The target was a bacterial transcriptional activator domain-containing protein from Streptomyces.

Target sequence: MITRIIDIAHTVATYRPPAGPHHDLTAARQAVATGLDVDESAELLYRDWMRVEYAAGNRSGLHTAITRVQQVNRALDCSLELETEQLINDLLNASHDRRAL

Starting binder: SEEEERRRRIKKLALEAASELKEKYKDEGNALLGSEEEFEEALGVIAAILAGVINSDPEKYKGKSDEEIKKILESLIEEILLAVMEPERESQ

This is the structural model for those sequences.
Amino acid sequence: MITRIIDIAHTVATYRPPAGPHHDLTAARQAVATGLDVDESAELLYRDWMRVEYAAGNRSGLHTAITRVQQVNRALDCSLELETEQLINDLLNASHDRRAL
Amino acid sequence: SEEEERRRRIKKLALEAASELKEKYKDEGNALLGSEEEFEEALGVIAAILAGVINSDPEKYKGKSDEEIKKILESLIEEILLAVMEPERESQ
Repeated sequence: MITRIIDIAHTVATYRPPAGPHHDLTAARQAVATGLDVDESAELLYRDWMRVEYAAGNRSGLHTAITRVQQVNRALDCSLELETEQLINDLLNASHDRRAL
Repeated sequence: SEEEERRRRIKKLALEAASELKEKYKDEGNALLGSEEEFEEALGVIAAILAGVINSDPEKYKGKSDEEIKKILESLIEEILLAVMEPERESQ
């Protein structure tokens, strides 16, 4: 039940309409919020959140998502998944490279 | 409050649209998502998310009738449902 709810939220957060050039960022943010209300430790949804904010050019939102997943894992005495750490590094490096251009 | 009533009405419209889609995809949804209960739960979650989307931007949907909003919700719920069940599914 909880796993299926997280999977649905992830599907909405990553859905791209066939006719459009990019997915609905408002729907993606809402889906992430809904899933995290059910399971605040679902790192899959924090990765989706980071991708959404990065795609939107929202540096503040990206930083918030990174901070939140780090805070949640610290509170649970858990380390970040490797995939989450790699995404954080990739998105921060990509943001730096754009500014350097 | 008046704002709370609007939010509840939008959620009601989303659940109505989901109920119609539940009947339309009953056999496929039950088979792919495991049971009637799991299919109904999936539709309920999708409906709640999309009601939240509409409620988060009331200016965008200002002036639309309940019938228009329900049609929008029905279309969006159907798109997400098909993506959840199978990415390649075509009805045409």

All structures and binding outcomes here were predicted by a computer model that scored the interface, and none was measured.

## Step 1: Ile46Val

Ile46Val removed one carbon from a side chain in binder helix 2. The model could not place the starting design reliably on the target, so Ile46 had no assignable contacts. The predicted effect was negative, and the starting design remained the current lead. The variant's placement was also uncertain, leaving the loss unexplained.

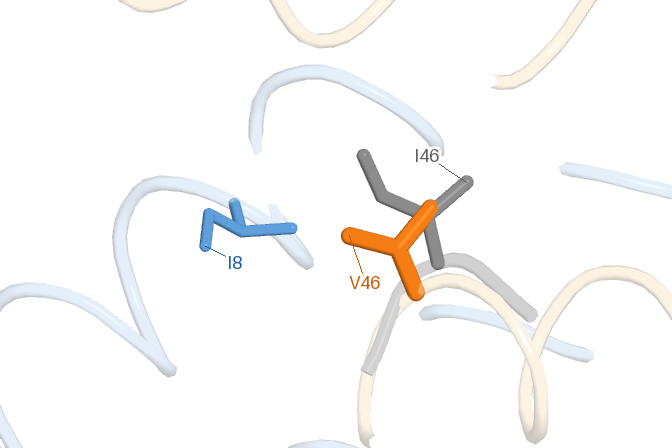
Ile46Val with target Ile8, showing the old side chain in gray, the new one in orange and the target residue in blue. Dashes in these pictures mark polar contacts in a single prediction; some don't hold up in repeat predictions, and the text doesn't count them.

## Step 2: Glu41Asp

Glu41Asp shortened an acidic residue in binder helix 2 whose partners were unknown. It was predicted to be harmless, but offered no gain and was dropped. The charge was preserved, and the binding mode stayed unresolved.

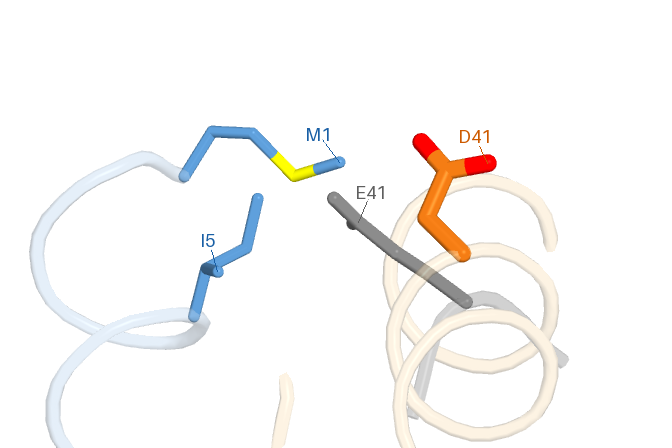
Glu41Asp with target Met1 and Ile5.

## Step 3: Val53His

Val53His put a polar ring in place of a small hydrophobic side chain in binder helix 2, again with no established contacts. The variant was less likely to bind, by the model, and was discarded. No dependable complex emerged to show why.

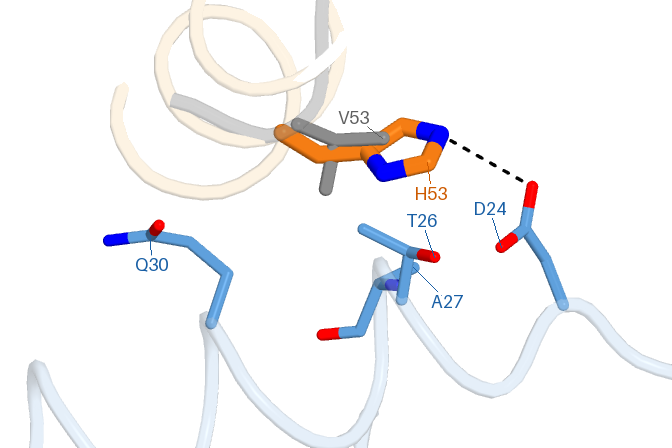
Val53His with target Asp24, Thr26, Ala27 and Gln30.

## Step 4: Ala83Tyr

Ala83Tyr introduced a large aromatic group in binder helix 3, where the alanine had no known partner. The predicted effect was neutral, and alanine stayed. The added surface did not settle the binder's position.

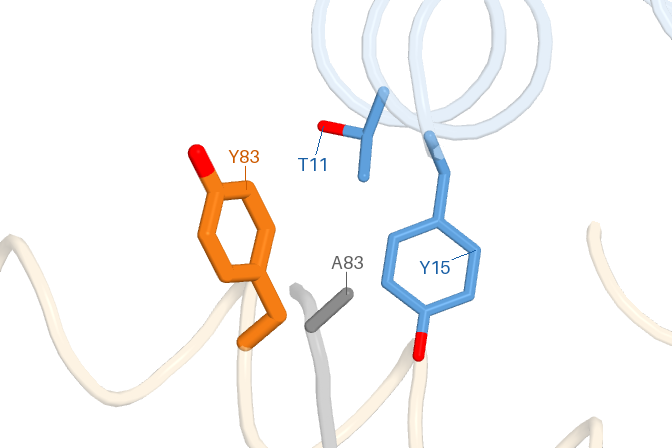
Ala83Tyr with target Thr11 and Tyr15.

## Step 5: Ile80Glu

Ile80Glu made a hydrophobic position in binder helix 3 acidic. What the isoleucine touched was undetermined. The mutation was expected to hurt and was not kept. With neither version reliably docked, the cost of adding charge could not be separated from that of losing hydrophobic surface.

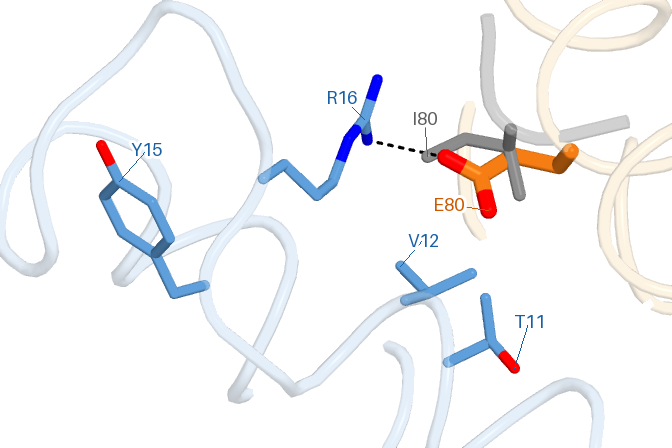
Ile80Glu with target Thr11, Val12, Tyr15 and Arg16.

## Step 6: Ile49Tyr

Ile49Tyr exchanged a branched side chain in binder helix 2, its contacts still undefined, for a bulkier phenol. The variant was inferior by the score, so isoleucine remained. The structure was too uncertain to supply a reason.

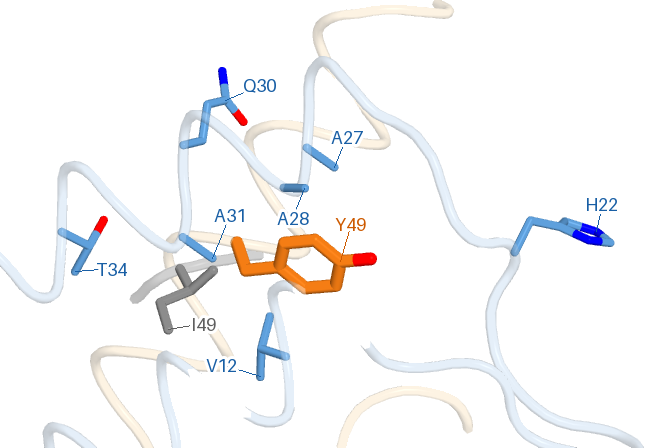
Ile49Tyr with target residues including Val12, Ala27, Gln30, Ala31 and Thr34.

## Step 7: Ala42Phe

Ala42Phe added a phenyl ring in binder helix 2, at a position with no trustworthy contacts. It was predicted to be harmful and was set aside. The model still found no convincing arrangement of the two chains, so the cause stayed open.

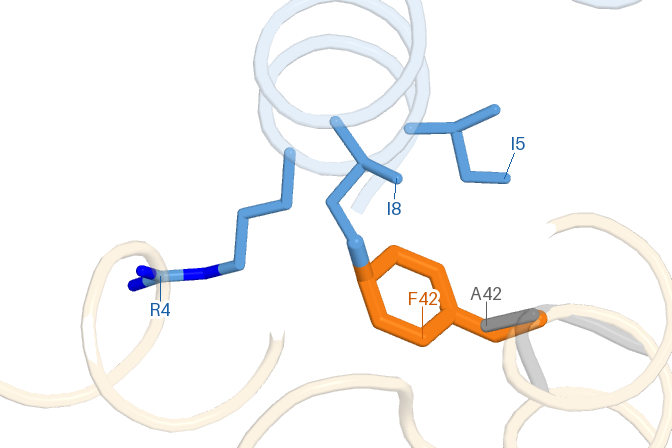
Ala42Phe with target Arg4, Ile5 and Ile8, the old binder overlaid on the new pose.

## Step 8: Pro87Val

Pro87Val replaced a proline near the end of binder helix 3 that had no identifiable target partner. The variant was far more likely to bind, by the model, and became the current lead.

The binder now took a defined position, although Val87 only grazed target Thr11. So slight a contact hardly explained the gain. Proline lacks the backbone NH needed for helical hydrogen bonding, and removing it may have steadied this end of the helix and positioned neighboring side chains.

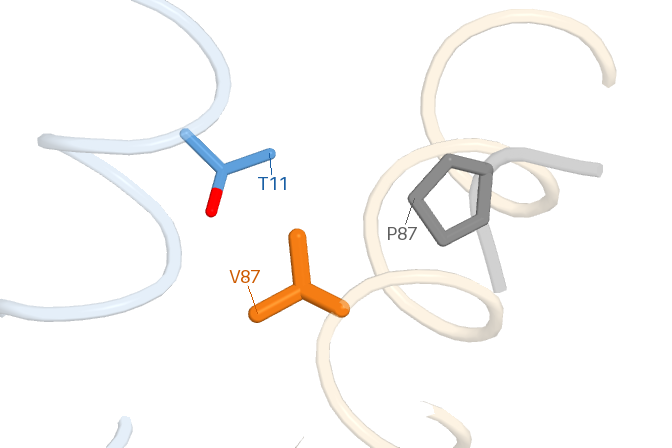
Pro87Val with target Thr11, the old binder overlaid on the new pose.

## Step 9: Leu50Phe

Leu50Phe enlarged a hydrophobic residue in binder helix 2 that made no consistent contact with the target. The predicted effect was strongly positive, and the mutation joined Val87 in the current lead.

Phe50 rested against target Ala27. Elsewhere, binder Ile46 gained contact with target Ile8, and binder Ile80 with target Val12. Alanine's small side chain leaves room for a broad ring, so phenylalanine probably filled space that leucine could not and helped seat both helices.

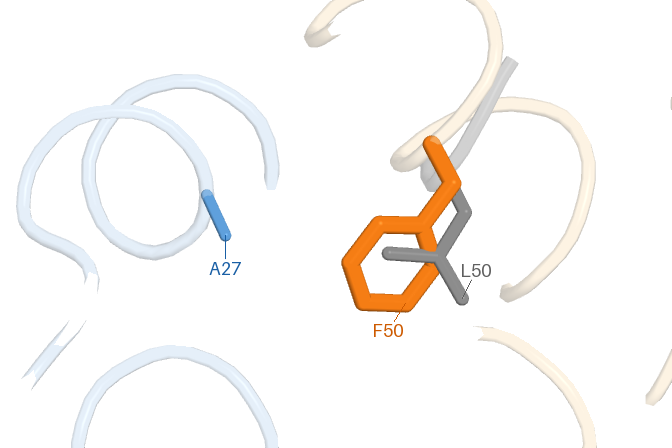
Leu50Phe with target Ala27.

## Step 10: Leu76Asn

Leu76Asn placed a polar amide in binder helix 3, where leucine had no lasting target contact. Predicted binding was about the same, and the current lead stood. Asparagine did not engage the target either, which likely explained the tolerance.

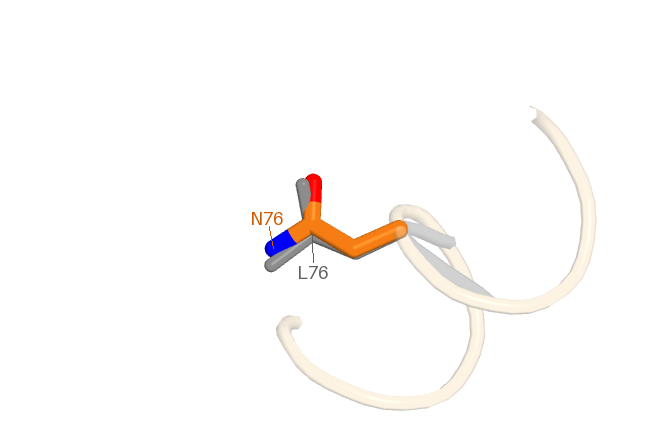
Leu76Asn, with no target residue near enough to show.

## Step 11: Asn55Asp

Asn55Asp added a negative charge in binder helix 2, at a residue with no regular target partner. It was expected neither to help nor to hurt, and was not adopted. Aspartate also stayed out of contact, apparently leaving its charge little to act on.

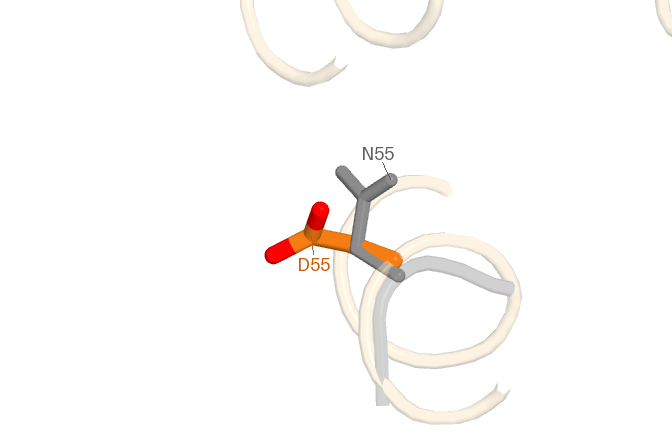
Asn55Asp, with no target residue within drawing distance.

## Step 12: Glu41Tyr

Glu41Tyr replaced a glutamate in binder helix 2 that lay against target Met1. The variant was inferior by the score and was rejected. Tyrosine touched both Met1 and Ile5 of the target, so the contacts alone did not explain the decline. Since aspartate had been tolerated, albeit before the binder had a defined position, losing negative charge near target Arg4 was one possible cause.

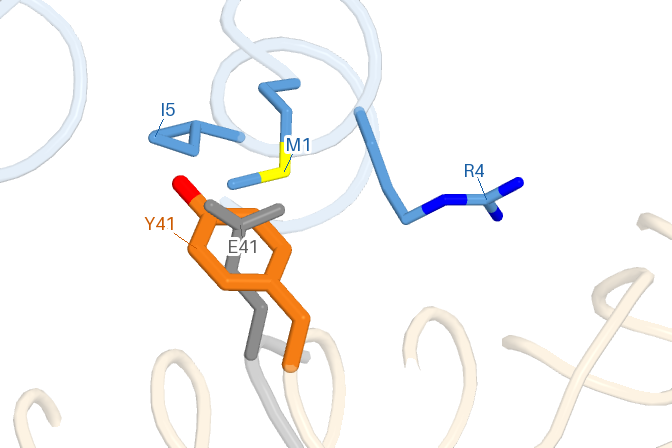
Glu41Tyr with target Met1, Arg4 and Ile5.

## Step 13: Glu88Arg

Glu88Arg reversed the charge of a residue in binder helix 3 that formed a salt bridge with target Arg4. The mutation was predicted to be harmful, and glutamate was retained.

Arg88 sat close to target Arg4, putting like charges together. Binder Ile80 lost its contact with target Val12, as did binder Val84 with target Ile8, while binder Glu38 and Ala42 gained packing against target Arg4 and Ile8, respectively. In this design, repulsion may have loosened helix 3 from the hydrophobic surface.

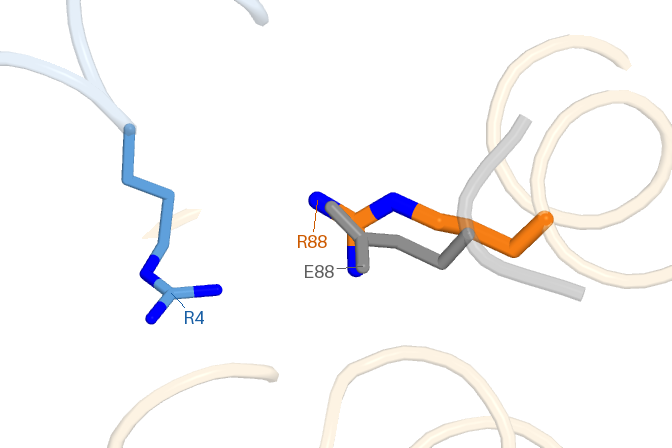
Glu88Arg with target Arg4.

## Step 14: Gly52Lys

Gly52Lys added a long, positive side chain in binder helix 2, where glycine only brushed target Gln30. The predicted effect was neutral, and it was not carried forward. Lysine lay along target Gln30 and hydrogen-bonded to target Thr34. The cost of ordering and partly desolvating a flexible side chain may have offset those contacts.

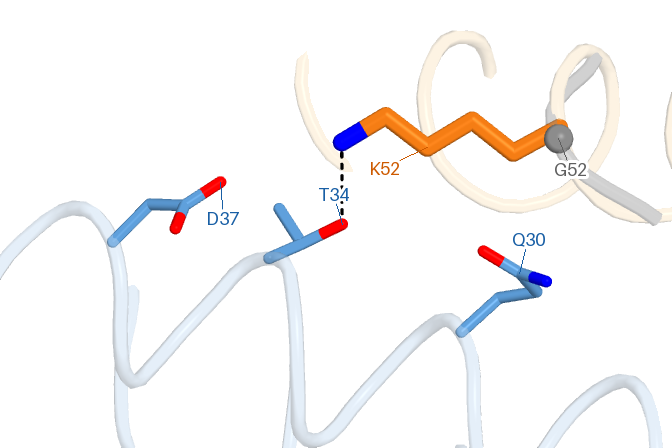
Gly52Lys with target Gln30, Thr34 and Asp37.

## Step 15: Ile80Arg

Ile80Arg put a positive charge in binder helix 3, where isoleucine contacted target Val12 and Tyr15. The variant was superior by the score and became the current lead.

Arg80 kept both contacts and added a salt bridge to target Asp24. Binder Phe50 also reached target Val12, although binder Glu79 lost its hydrogen bond to target Tyr15. Arginine seemed to suit this mixed surface, with its hydrocarbon stem preserving the packing and its tip pairing with the acid. That acid might also have disfavored the earlier glutamate at this position.

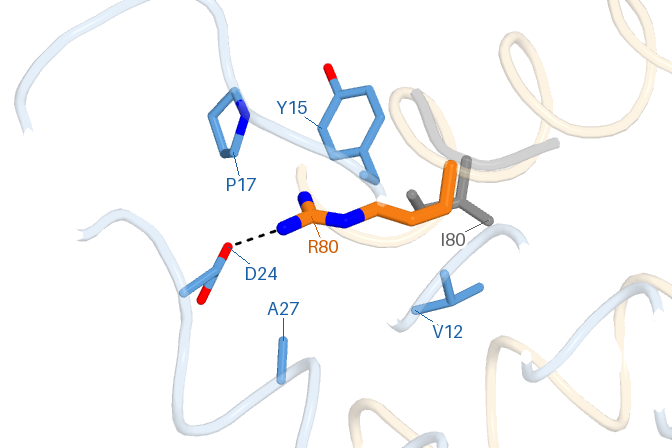
Ile80Arg with target Val12, Tyr15, Pro17, Asp24 and Ala27.

## Step 16: Ile46Tyr

Ile46Tyr introduced an aromatic ring in binder helix 2, where isoleucine sat against target Ile8. The variant was far less likely to bind, by the model, and was discarded.

Tyr46 contacted target Val12 instead. Binder Leu33 lost its packing and backbone hydrogen bond with target Arg4, and binder Glu41 parted from target Ile5. The ring was probably too large for the site and displaced that end of the interface. Valine's earlier loss, though structurally unexplained, was also consistent with a narrow size preference.

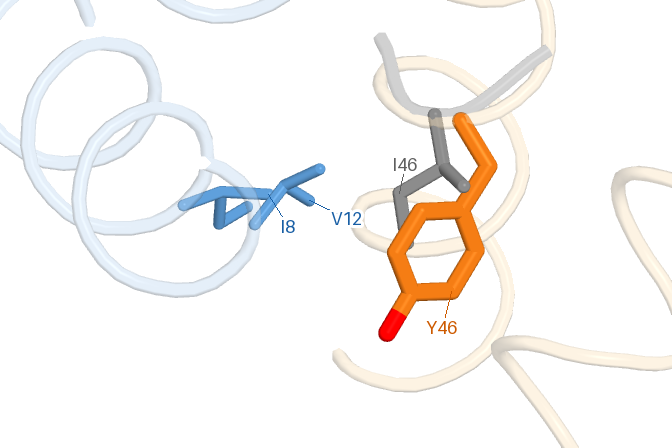
Ile46Tyr with target Ile8 and Val12.

## Step 17: Glu38Gln

Glu38Gln neutralized a residue in binder helix 2 that was salt-bridged to target Arg4. It was predicted to be harmless, with no gain, and the current lead was unchanged. Glutamine made only glancing contact with that arginine. The bridge may have been dispensable because binder Glu88 and Leu33 also engaged target Arg4.

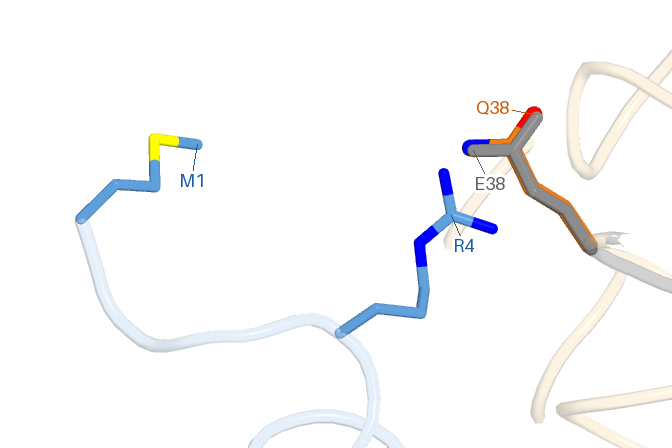
Glu38Gln with target Met1 and Arg4.

## Step 18: Arg80Phe

Arg80Phe replaced the arginine in binder helix 3 that contacted target Val12 and Tyr15 and paired with target Asp24. The mutation was expected to hurt, and arginine stayed. Phenylalanine preserved the packing but lost the salt bridge, supporting the inference that arginine's advantage came from its charged tip.

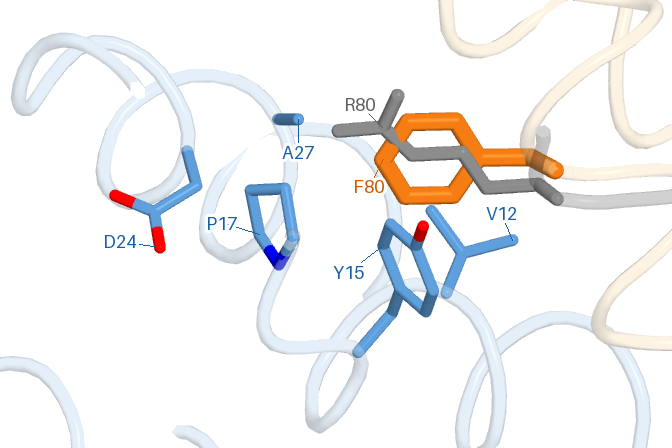
Arg80Phe with target Val12, Tyr15, Pro17, Asp24 and Ala27.

## Step 19: Glu88Arg

Glu88Arg was repeated in binder helix 3, now with Arg80 present. Glu88 still formed its salt bridge with target Arg4. This time the variant was about as likely to bind as the current lead, by the model, and it was not kept.

Arg88 lightly touched target Asp7 and Ile8. Target Arg4 gained a salt bridge with binder Glu41 and packing with binder Glu38, while losing its contacts with binder Leu33. Binder Ala42 also met target Ile8. Unlike in step 13, helix 3 kept its hydrophobic contacts and the like charges stayed apart, so the rearrangement plausibly compensated for the lost bridge.

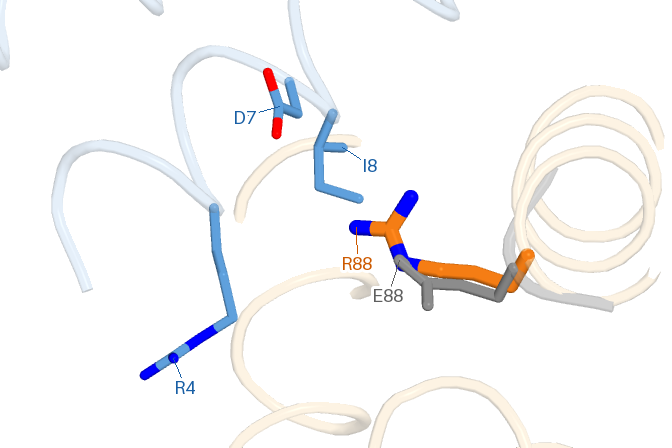
Glu88Arg with target Arg4, Asp7 and Ile8.

## The final design and what the predictions favored

The best design combined Pro87Val, Leu50Phe and Ile80Arg. It was far superior to the start by the score, and its interface was confidently predicted.

Final binder: SEEEERRRRIKKLALEAASELKEKYKDEGNALLGSEEEFEEALGVIAAIFAGVINSDPEKYKGKSDEEIKKILESLIEERLLAVMEVERESQ

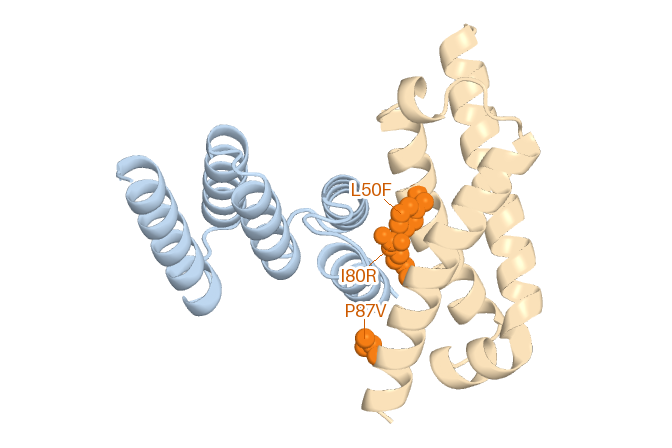
The final complex, with the target in pale blue, the binder in pale orange and the side chains from Leu50Phe, Ile80Arg and Pro87Val as orange spheres.

The predictions favored a hydrophobic face built from binder helices 2 and 3. Binder Val45, Ile46 and Val84 surrounded target Ile8, and binder Ile49, Phe50 and Arg80 gathered around target Val12. Binder Ile49, Phe50 and Val53 also covered the target's helical stretch from Thr26 to Thr34, while binder Glu79, Arg80 and Ala83 met target Tyr15.

Within the binder, the clearest preferences were for phenylalanine at 50 against target Ala27, a medium-sized aliphatic side chain at 46, and a long, positive side chain at 80 able to pack and reach target Asp24. Valine was strongly preferred to proline at 87, probably for the backbone's sake. Acidic partners for target Arg4 appeared useful as a group, although the bridges from binder positions 38 and 88 could each be given up in the final design.

The predictions argued against tyrosine at binder position 46 above all, and also against tyrosine at 41, phenylalanine at 80 and a positive charge held close to target Arg4. Ile46Val, Val53His, Ile80Glu, Ile49Tyr and Ala42Phe were disfavored too, but were tested only before the binder had a defined position, so they were weaker warnings. Binder positions 52, 55 and 76 tolerated the polar residues tried without any predicted gain.